# A nanobody against a Myxococcus DUF2378 family protein

Target, the DUF2378 family protein: METLEPKLVQGVTIQGLFDIALKERLSEGAWRALSAGGLDRSRPVRPTYPVATWLRWQNIVLRDLWPDAPLDEAWRRLGHTVMEGLLATVLGRMLGVGARALGPQFALAKLDHAFPGTGNYIRSHVRPVAPCRAELWLSDLNDRPTYYVGVLEAVLLLAGATSPRCTLLCREGDSGTYLLEWSV

Starting nanobody, numbered sequentially along the chain: DVQLVESGGGLVQPGGSLRLSCAASGRTFGIVIMGWFRQAPGKAREFVVAITSKGETVDAVSLEGRFTISRDNAKNTVYLQINSLRPEDTAVYYCASFNVDGRSSGGWFNFFDYWGQGTLVTVSS

Modelled complex:
Amino acid sequence: METLEPKLVQGVTIQGLFDIALKERLSEGAWRALSAGGLDRSRPVRPTYPVATWLRWQNIVLRDLWPDAPLDEAWRRLGHTVMEGLLATVLGRMLGVGARALGPQFALAKLDHAFPGTGNYIRSHVRPVAPCRAELWLSDLNDRPTYYVGVLEAVLLLAGATSPRCTLLCREGDSGTYLLEWSV
Amino acid sequence: DVQLVESGGGLVQPGGSLRLSCAASGRTFGIVIMGWFRQAPGKAREFVVAITSKGETVDAVSLEGRFTISRDNAKNTVYLQINSLRPEDTAVYYCASFNVDGRSSGGWFNFFDYWGQGTLVTVSS
């Protein structure tokens, strides 16, 4: 049974996104809004951040990078971008080697164990359906279902899959279940 | 179900060198990554270097190449060569492994499935 702890995300995810993936991609206005929202790039990244803060920062980034895209597509692109930044960090390079060694099915099985994007509060469960098909349940989408489409596509590619396809099958409360299909 | 045993720690003078070993036993066939972490007194545990079963390495850039990992797959052992030792390298050094069949509970803190007890390295000041 979980205690009444705040929901947190790992700082390596923030470092990867803001210090690597986005460092020359955001407008000056977006950087000012992020700073006003508490992002302090003059100091070392903290070990963790509140999820509410992370979500506010994500919304600022979405509006700056993809103002003309449908919201679902903007979230999917952000999922890719967050993963790009994470995988360029030291921890992310280790994750990449591990995922490639595991392959898609086992990488998905370790998602909430090994990947920092699940924070301290998201759980996952994978059900293999066929060699290149699986169902994946996530306990909390924070109302961003296509963000996780982007994240899961990136995880599959990292694990050596080609042509990943991720489809939201259903939502229940905060949770969602995805169908994952790929080629090798 | 994997046991990791570090050895080779001790007292050394600044500028010296030390070689640490980590021997794995038990169900070692699933080991994908082995690595070294350290924890200085009063500080958080930090990543030092890791190596895959294929010999690929990843290291912490801040350590300036003074730390070299190697692996003997036949012995299921990794080595950490530490050169040009400095007083700030004083720490307990931990070996860790990432396994295909690891069974740790979920959560972000458990990237590595198994950990050794640690070996103390002290660099005189």

All structures and outcomes described here were predicted by computation, not measured.

## CDR2 and CDR3

Trial 1, K54→Y/E56→W/N110→H, made the modelled interaction far weaker. In the starting template, binder K54 had no steady contact, E56 grazed target V97, and N110 lay against target H113. The variant had no reliable pose, so the cause could not be traced.

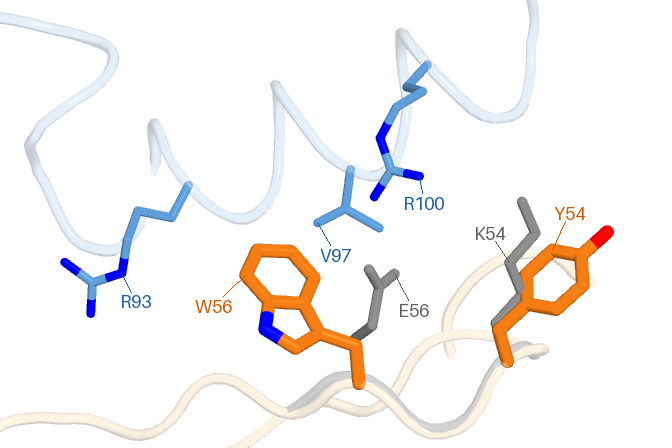
E56→W/K54→Y laid onto the earlier pose near target R93, V97 and R100, with old side chains gray, new ones orange and target residues blue. In every panel, a dashed line is a polar contact in that particular model; the description keeps to bonds found in a majority of the models.

Trial 2, S105→N/W108→M, left predicted affinity about the same, and the template stayed. Binder position 105 made no steady contact either way. W108 had rested on target Q10, T48 and G119, whereas methionine only brushed Q10 and P47. The large ring therefore seemed dispensable, although new contacts with target R93 and L91 may have compensated.

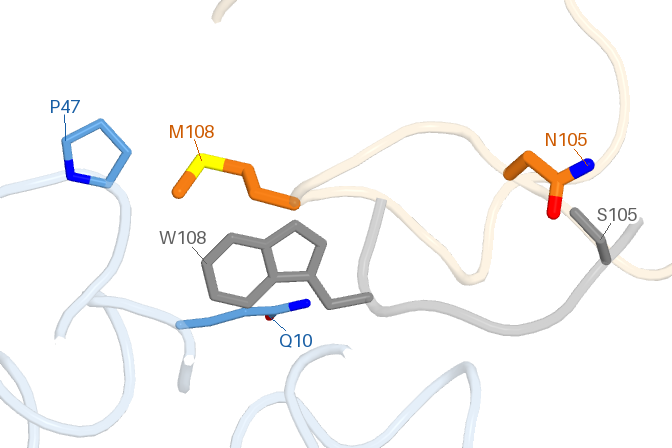
W108→M/S105→N near target Q10 and P47, with the old binder laid onto the new pose.

Trial 3, T52→S/F98→L/V100→T, was expected to enhance affinity greatly and became the template. In CDR2, S52 touched target V97 more lightly than threonine had. In CDR3, L98 kept phenylalanine's contacts with target L102 and K110 but left G98, while position 100 shifted from target L102 to F106. Binder V32 gained target L102, I33 gained V97, and K54 formed a hydrogen bond to the R100 backbone. Smaller side chains may have let the binder settle better against the helices, but no single replacement could be credited.

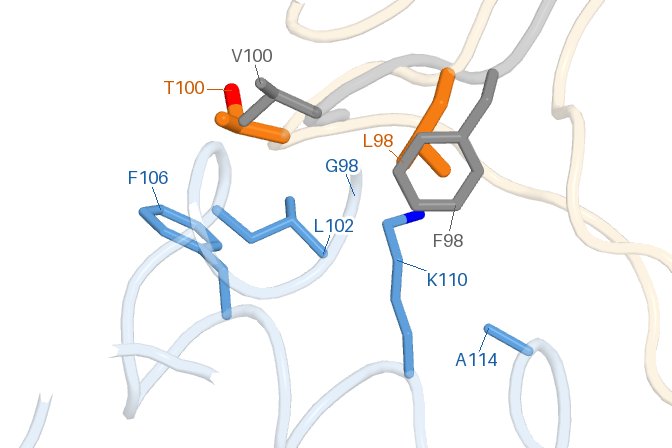
F98→L/V100→T with target G98, L102, F106, K110 and A114.

## Around target R93, R100 and F106

With V58→D/T100→V/S104→T, trial 4 gave a much weaker modelled interaction. Binder V58 had packed on target R93, M94 and V97. Aspartate formed a salt bridge with R93 but lost M94, and binder K54 lost its hydrogen bond. Position 100 still met target F106, and 104 still skimmed H113. The new charge pair probably did not repay the cost of putting a carboxylate on a largely nonpolar patch.

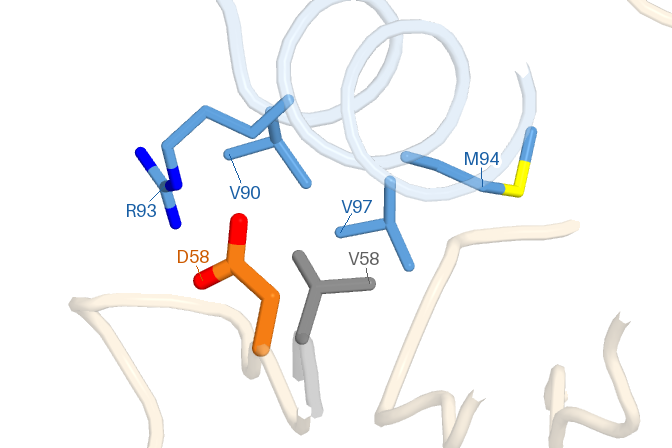
V58→D with target V90, R93, M94 and V97.

In trial 5, T100→S/G102→R/F112→I was expected to reduce affinity. Serine, lacking threonine's methyl group, lost target F106. Binder R102 only grazed target K110 and D112, while I112 retained phenylalanine's contact with M94. Binder L98 also came away from target L102, so thinner nonpolar packing was a plausible cause.

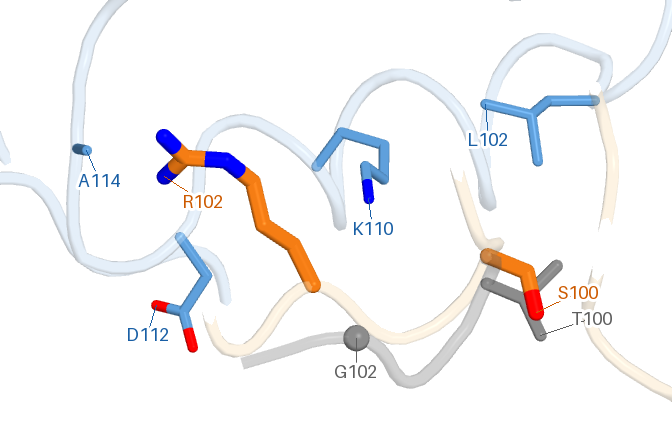
G102→R/T100→S near target L102, K110, D112 and A114, with the old binder laid onto the new pose.

Trial 6, K54→D/E56→W, sharply weakened the modelled interaction. Both original residues had held target R100, K54 through its backbone and E56 through a salt bridge. Aspartate made no steady contact, and tryptophan kept only the packing on target V97. Binder contacts with target K110 and F106 went too, suggesting that the polar links to R100 helped position the whole interface.

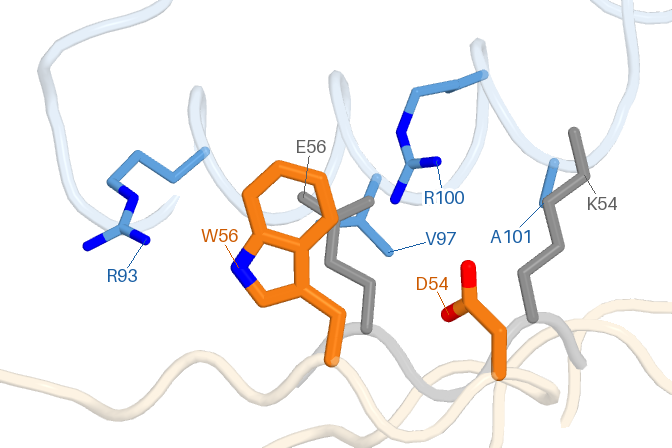
E56→W/K54→D with target R93, V97, R100 and A101.

Predicted affinity fell in trial 7, K54→D/F109→T/N110→G. Aspartate again failed to hold target R100. Binder T109 gave up phenylalanine's packing on target Q10, L91 and P116, and a backbone hydrogen bond between position 110 and target H113 faded to a light touch. Each replacement removed something, so the cost could not be apportioned.

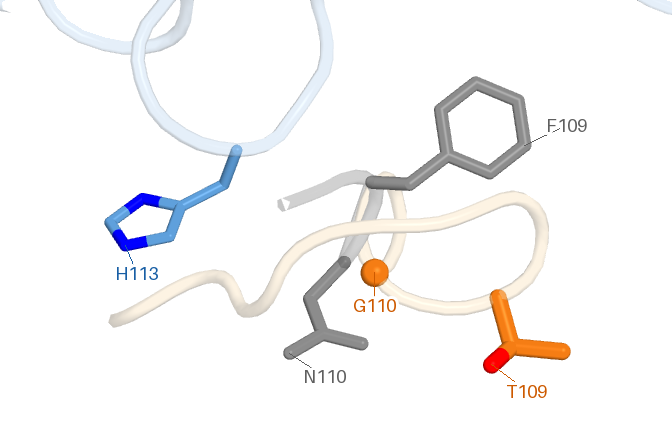
F109→T/N110→G near target H113, with the old binder laid onto the new pose.

## The helical face around target M94

Trial 8, S52→W/S105→T/F111→L, was expected to reduce affinity greatly. Binder S52 had sat lightly against target V97 and A101, S105 had no steady partner, and F111 had covered M94 and L95. No dependable pose emerged. Crowding by tryptophan or loss of the phenylalanine ring could have been responsible.

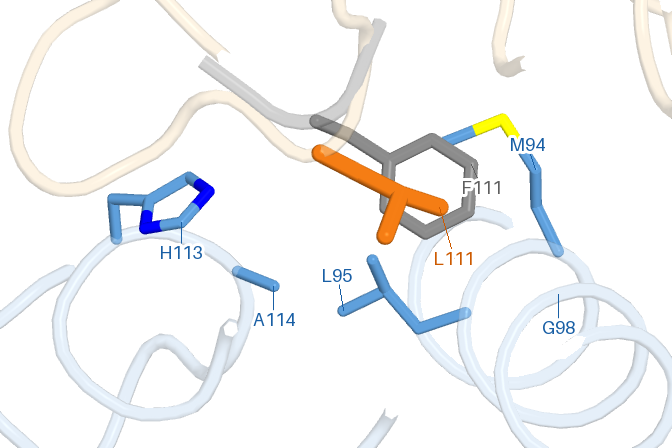
F111→L with target M94, L95, G98, H113 and A114.

The modelled interaction weakened in trial 9, I33→M/V58→G/N99→L. In CDR1, methionine preserved isoleucine's contacts with target V97 and G98. Glycine, having no side chain, lost target M94 and barely reached R93 and V97. Binder L99 lacked the backbone hydrogen bond that N99 had made to target K110. The changes at 58 and 99 were thus the likelier causes.

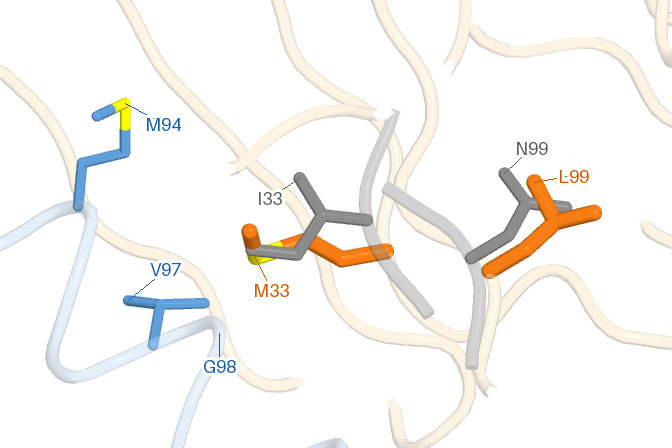
I33→M/N99→L with target M94, V97 and G98.

Trial 10, T100→E/S105→L/N110→L, lowered predicted affinity. Binder E100 still packed on target F106, though a charge may have suited that aromatic surface poorly. L105 merely brushed target H113, and L110 lost the backbone hydrogen bond to it. Neither leucine found a real nonpolar partner.

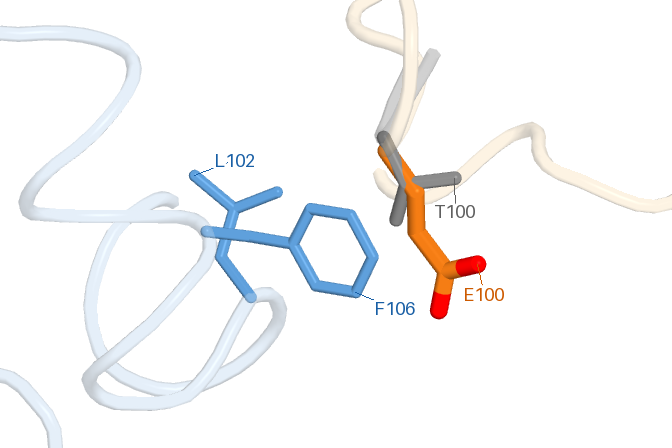
T100→E with target L102 and F106.

For trial 11, V58→I/S105→G/F112→A, the modelled interaction became far weaker. Binder I58 kept valine's partners, target R93, M94 and V97, and position 105 remained free. Alanine, however, could not reach target M94 as F112 had. Binder W108 shifted to other partners, and K54 lost its hydrogen bond. Uncovering M94 was the most direct explanation, though it was not tested alone.

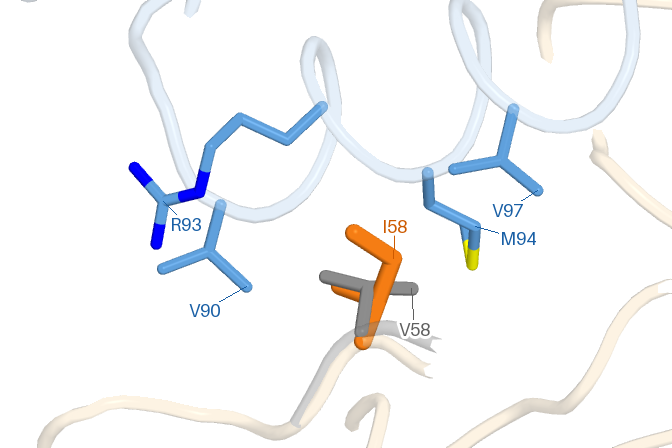
V58→I with target V90, R93, M94 and V97.

## CDR3 beside target K110 and H113

Trial 12, N99→S/S104→G, strengthened the modelled interaction and supplied the next template. Binder S99 kept the backbone hydrogen bond to target K110, and G104 skimmed H113 as serine had. These unchanged contacts did not explain the gain, though smaller residues may have eased the loop's conformation.

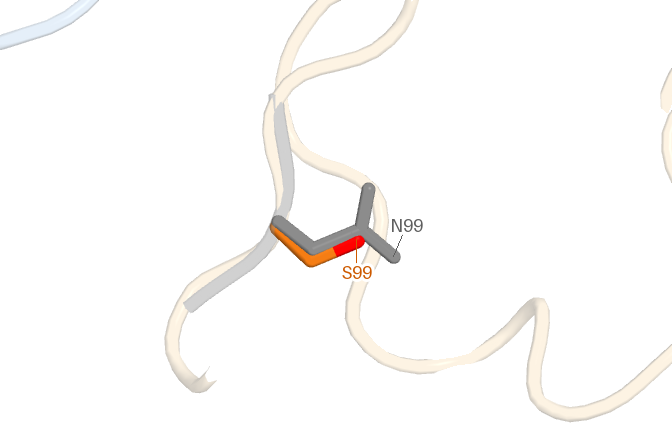
N99→S, with no target residue close enough to be drawn.

Trial 13, L98→Q/F109→Y, made little difference to predicted affinity and was not carried forward. Binder Q98 retained target K110 but lost L102. F109 by now only grazed target Q10 and L91, and tyrosine made no steady contact. Both positions appeared to tolerate some polarity.

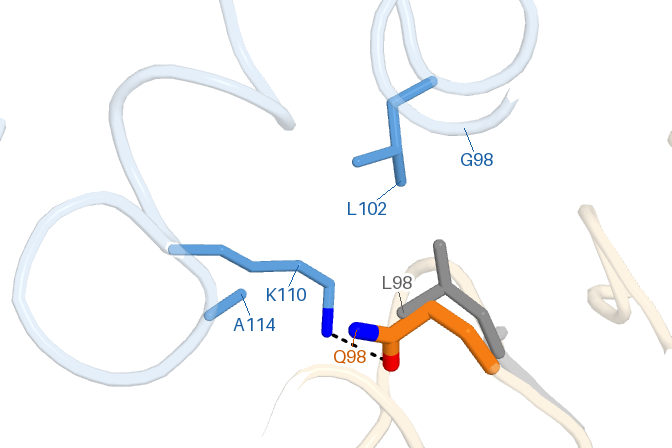
L98→Q with target G98, L102, K110 and A114.

A large drop in affinity was predicted for trial 14, E56→I/F109→S. Isoleucine kept target V97 but could not form glutamate's salt bridge with R100, and binder K54's hydrogen bond vanished as well. Serine at 109 surrendered only faint contacts. Alongside trial 6, this suggested that position 56 needed its charge as well as its packing.

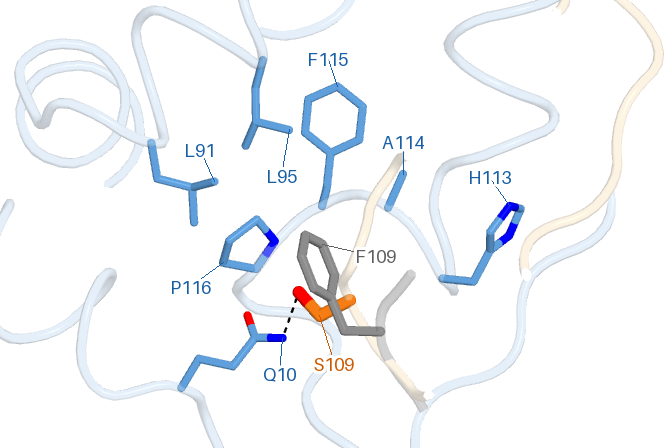
F109→S with target Q10, L91, L95, H113 and P116.

Trial 15, F109→Y/N110→Q/D113→F, left the modelled interaction much weaker. The variant could not be placed with confidence. In the template, binder N110 had just touched target H113, while D113 had formed a salt bridge with target K110. Since Y109 had been tolerated in trial 13, removing that acid was the leading suspect.

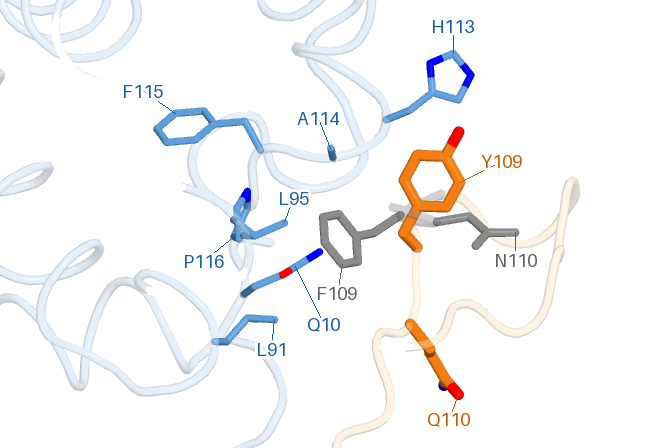
F109→Y/N110→Q with target Q10, L91, H113, A114 and P116.

## The loops over target G98

Trial 16, G30→S/I33→M/N110→G, was expected to enhance affinity and became the template. Binder position 30 still had no steady contact, M33 kept target V97 and G98, and position 110 traded a light touch on H113 for one on A114. Binder L98 and F111 both gained target G98, with F111 leaving M94 and A114. Glycine leaves a helix surface open to close packing, which may have helped. M33 and G110 had each appeared in a weaker variant, so a poor combination did not condemn all its members.

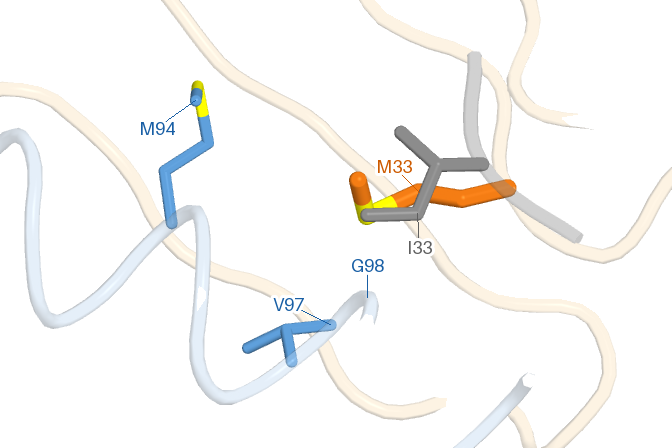
I33→M with target M94, V97 and G98.

In trial 17, S53→P/F109→M/F111→M greatly weakened the modelled interaction. Binder F111 had spanned target L95, G98 and L102, whereas methionine held only L95. Proline lost serine's slight contact with target A101, and neighboring binder K54 released both R100 and A101. Position 109 stayed unengaged. The missing ring, a distorted CDR2, or both could have accounted for the loss.

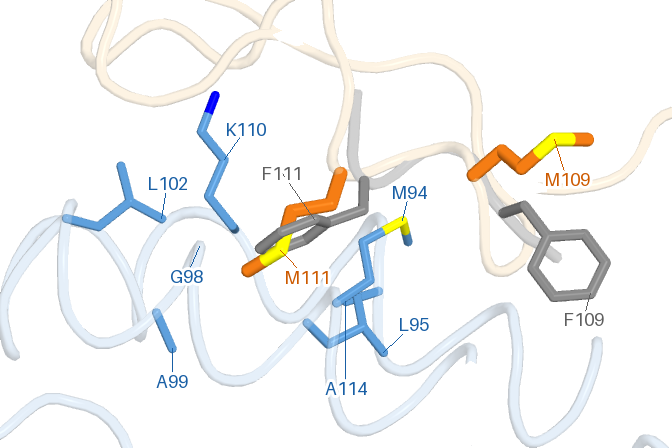
F111→M/F109→M with target M94, L95, G98, L102 and K110.

## The whole interface

The best design came from trial 16 and carried G30→S/I33→M/T52→S/F98→L/N99→S/V100→T/S104→G/N110→G. Its pose was confidently predicted, and its modelled interaction was far stronger than the starting nanobody's.

Final sequence: DVQLVESGGGLVQPGGSLRLSCAASGRTFSIVMMGWFRQAPGKAREFVVAISSKGETVDAVSLEGRFTISRDNAKNTVYLQINSLRPEDTAVYYCASLSTDGRGSGGWFGFFDYWGQGTLVTVSS

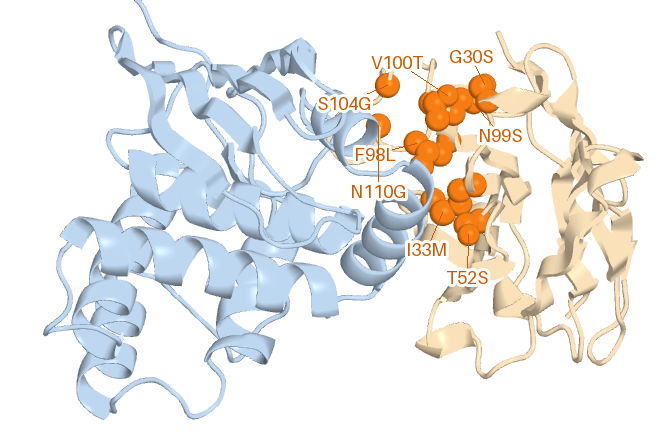
The final complex, with the target pale blue, the binder pale orange and side chains that differ from the start as orange spheres.

The predictions favored nonpolar cover for the target's helical face from V90 to F106. Binder F37, F47, V58 and F112 surrounded target M94, while V32, M33, L98 and F111 covered the stretch from L95 to L102, and T100 met F106. The preferred pattern was an aromatic ring at 111, a sizeable hydrophobic side chain at 112, valine at 58, and small residues at 52, 99, 104 and 110.

They also favored polar partners for the target's basic residues: binder K54 and E56 for R100, and D113 with the backbones of S99 and G102 for K110. Binder positions 108 and 109 seemed more forgiving. Although replacements were always tested in groups, the predictions argued against removing the charges at 54, 56 or 113, putting aspartate or glycine at 58, shrinking 111 or 112, and adding bulk or proline at 52 and 53.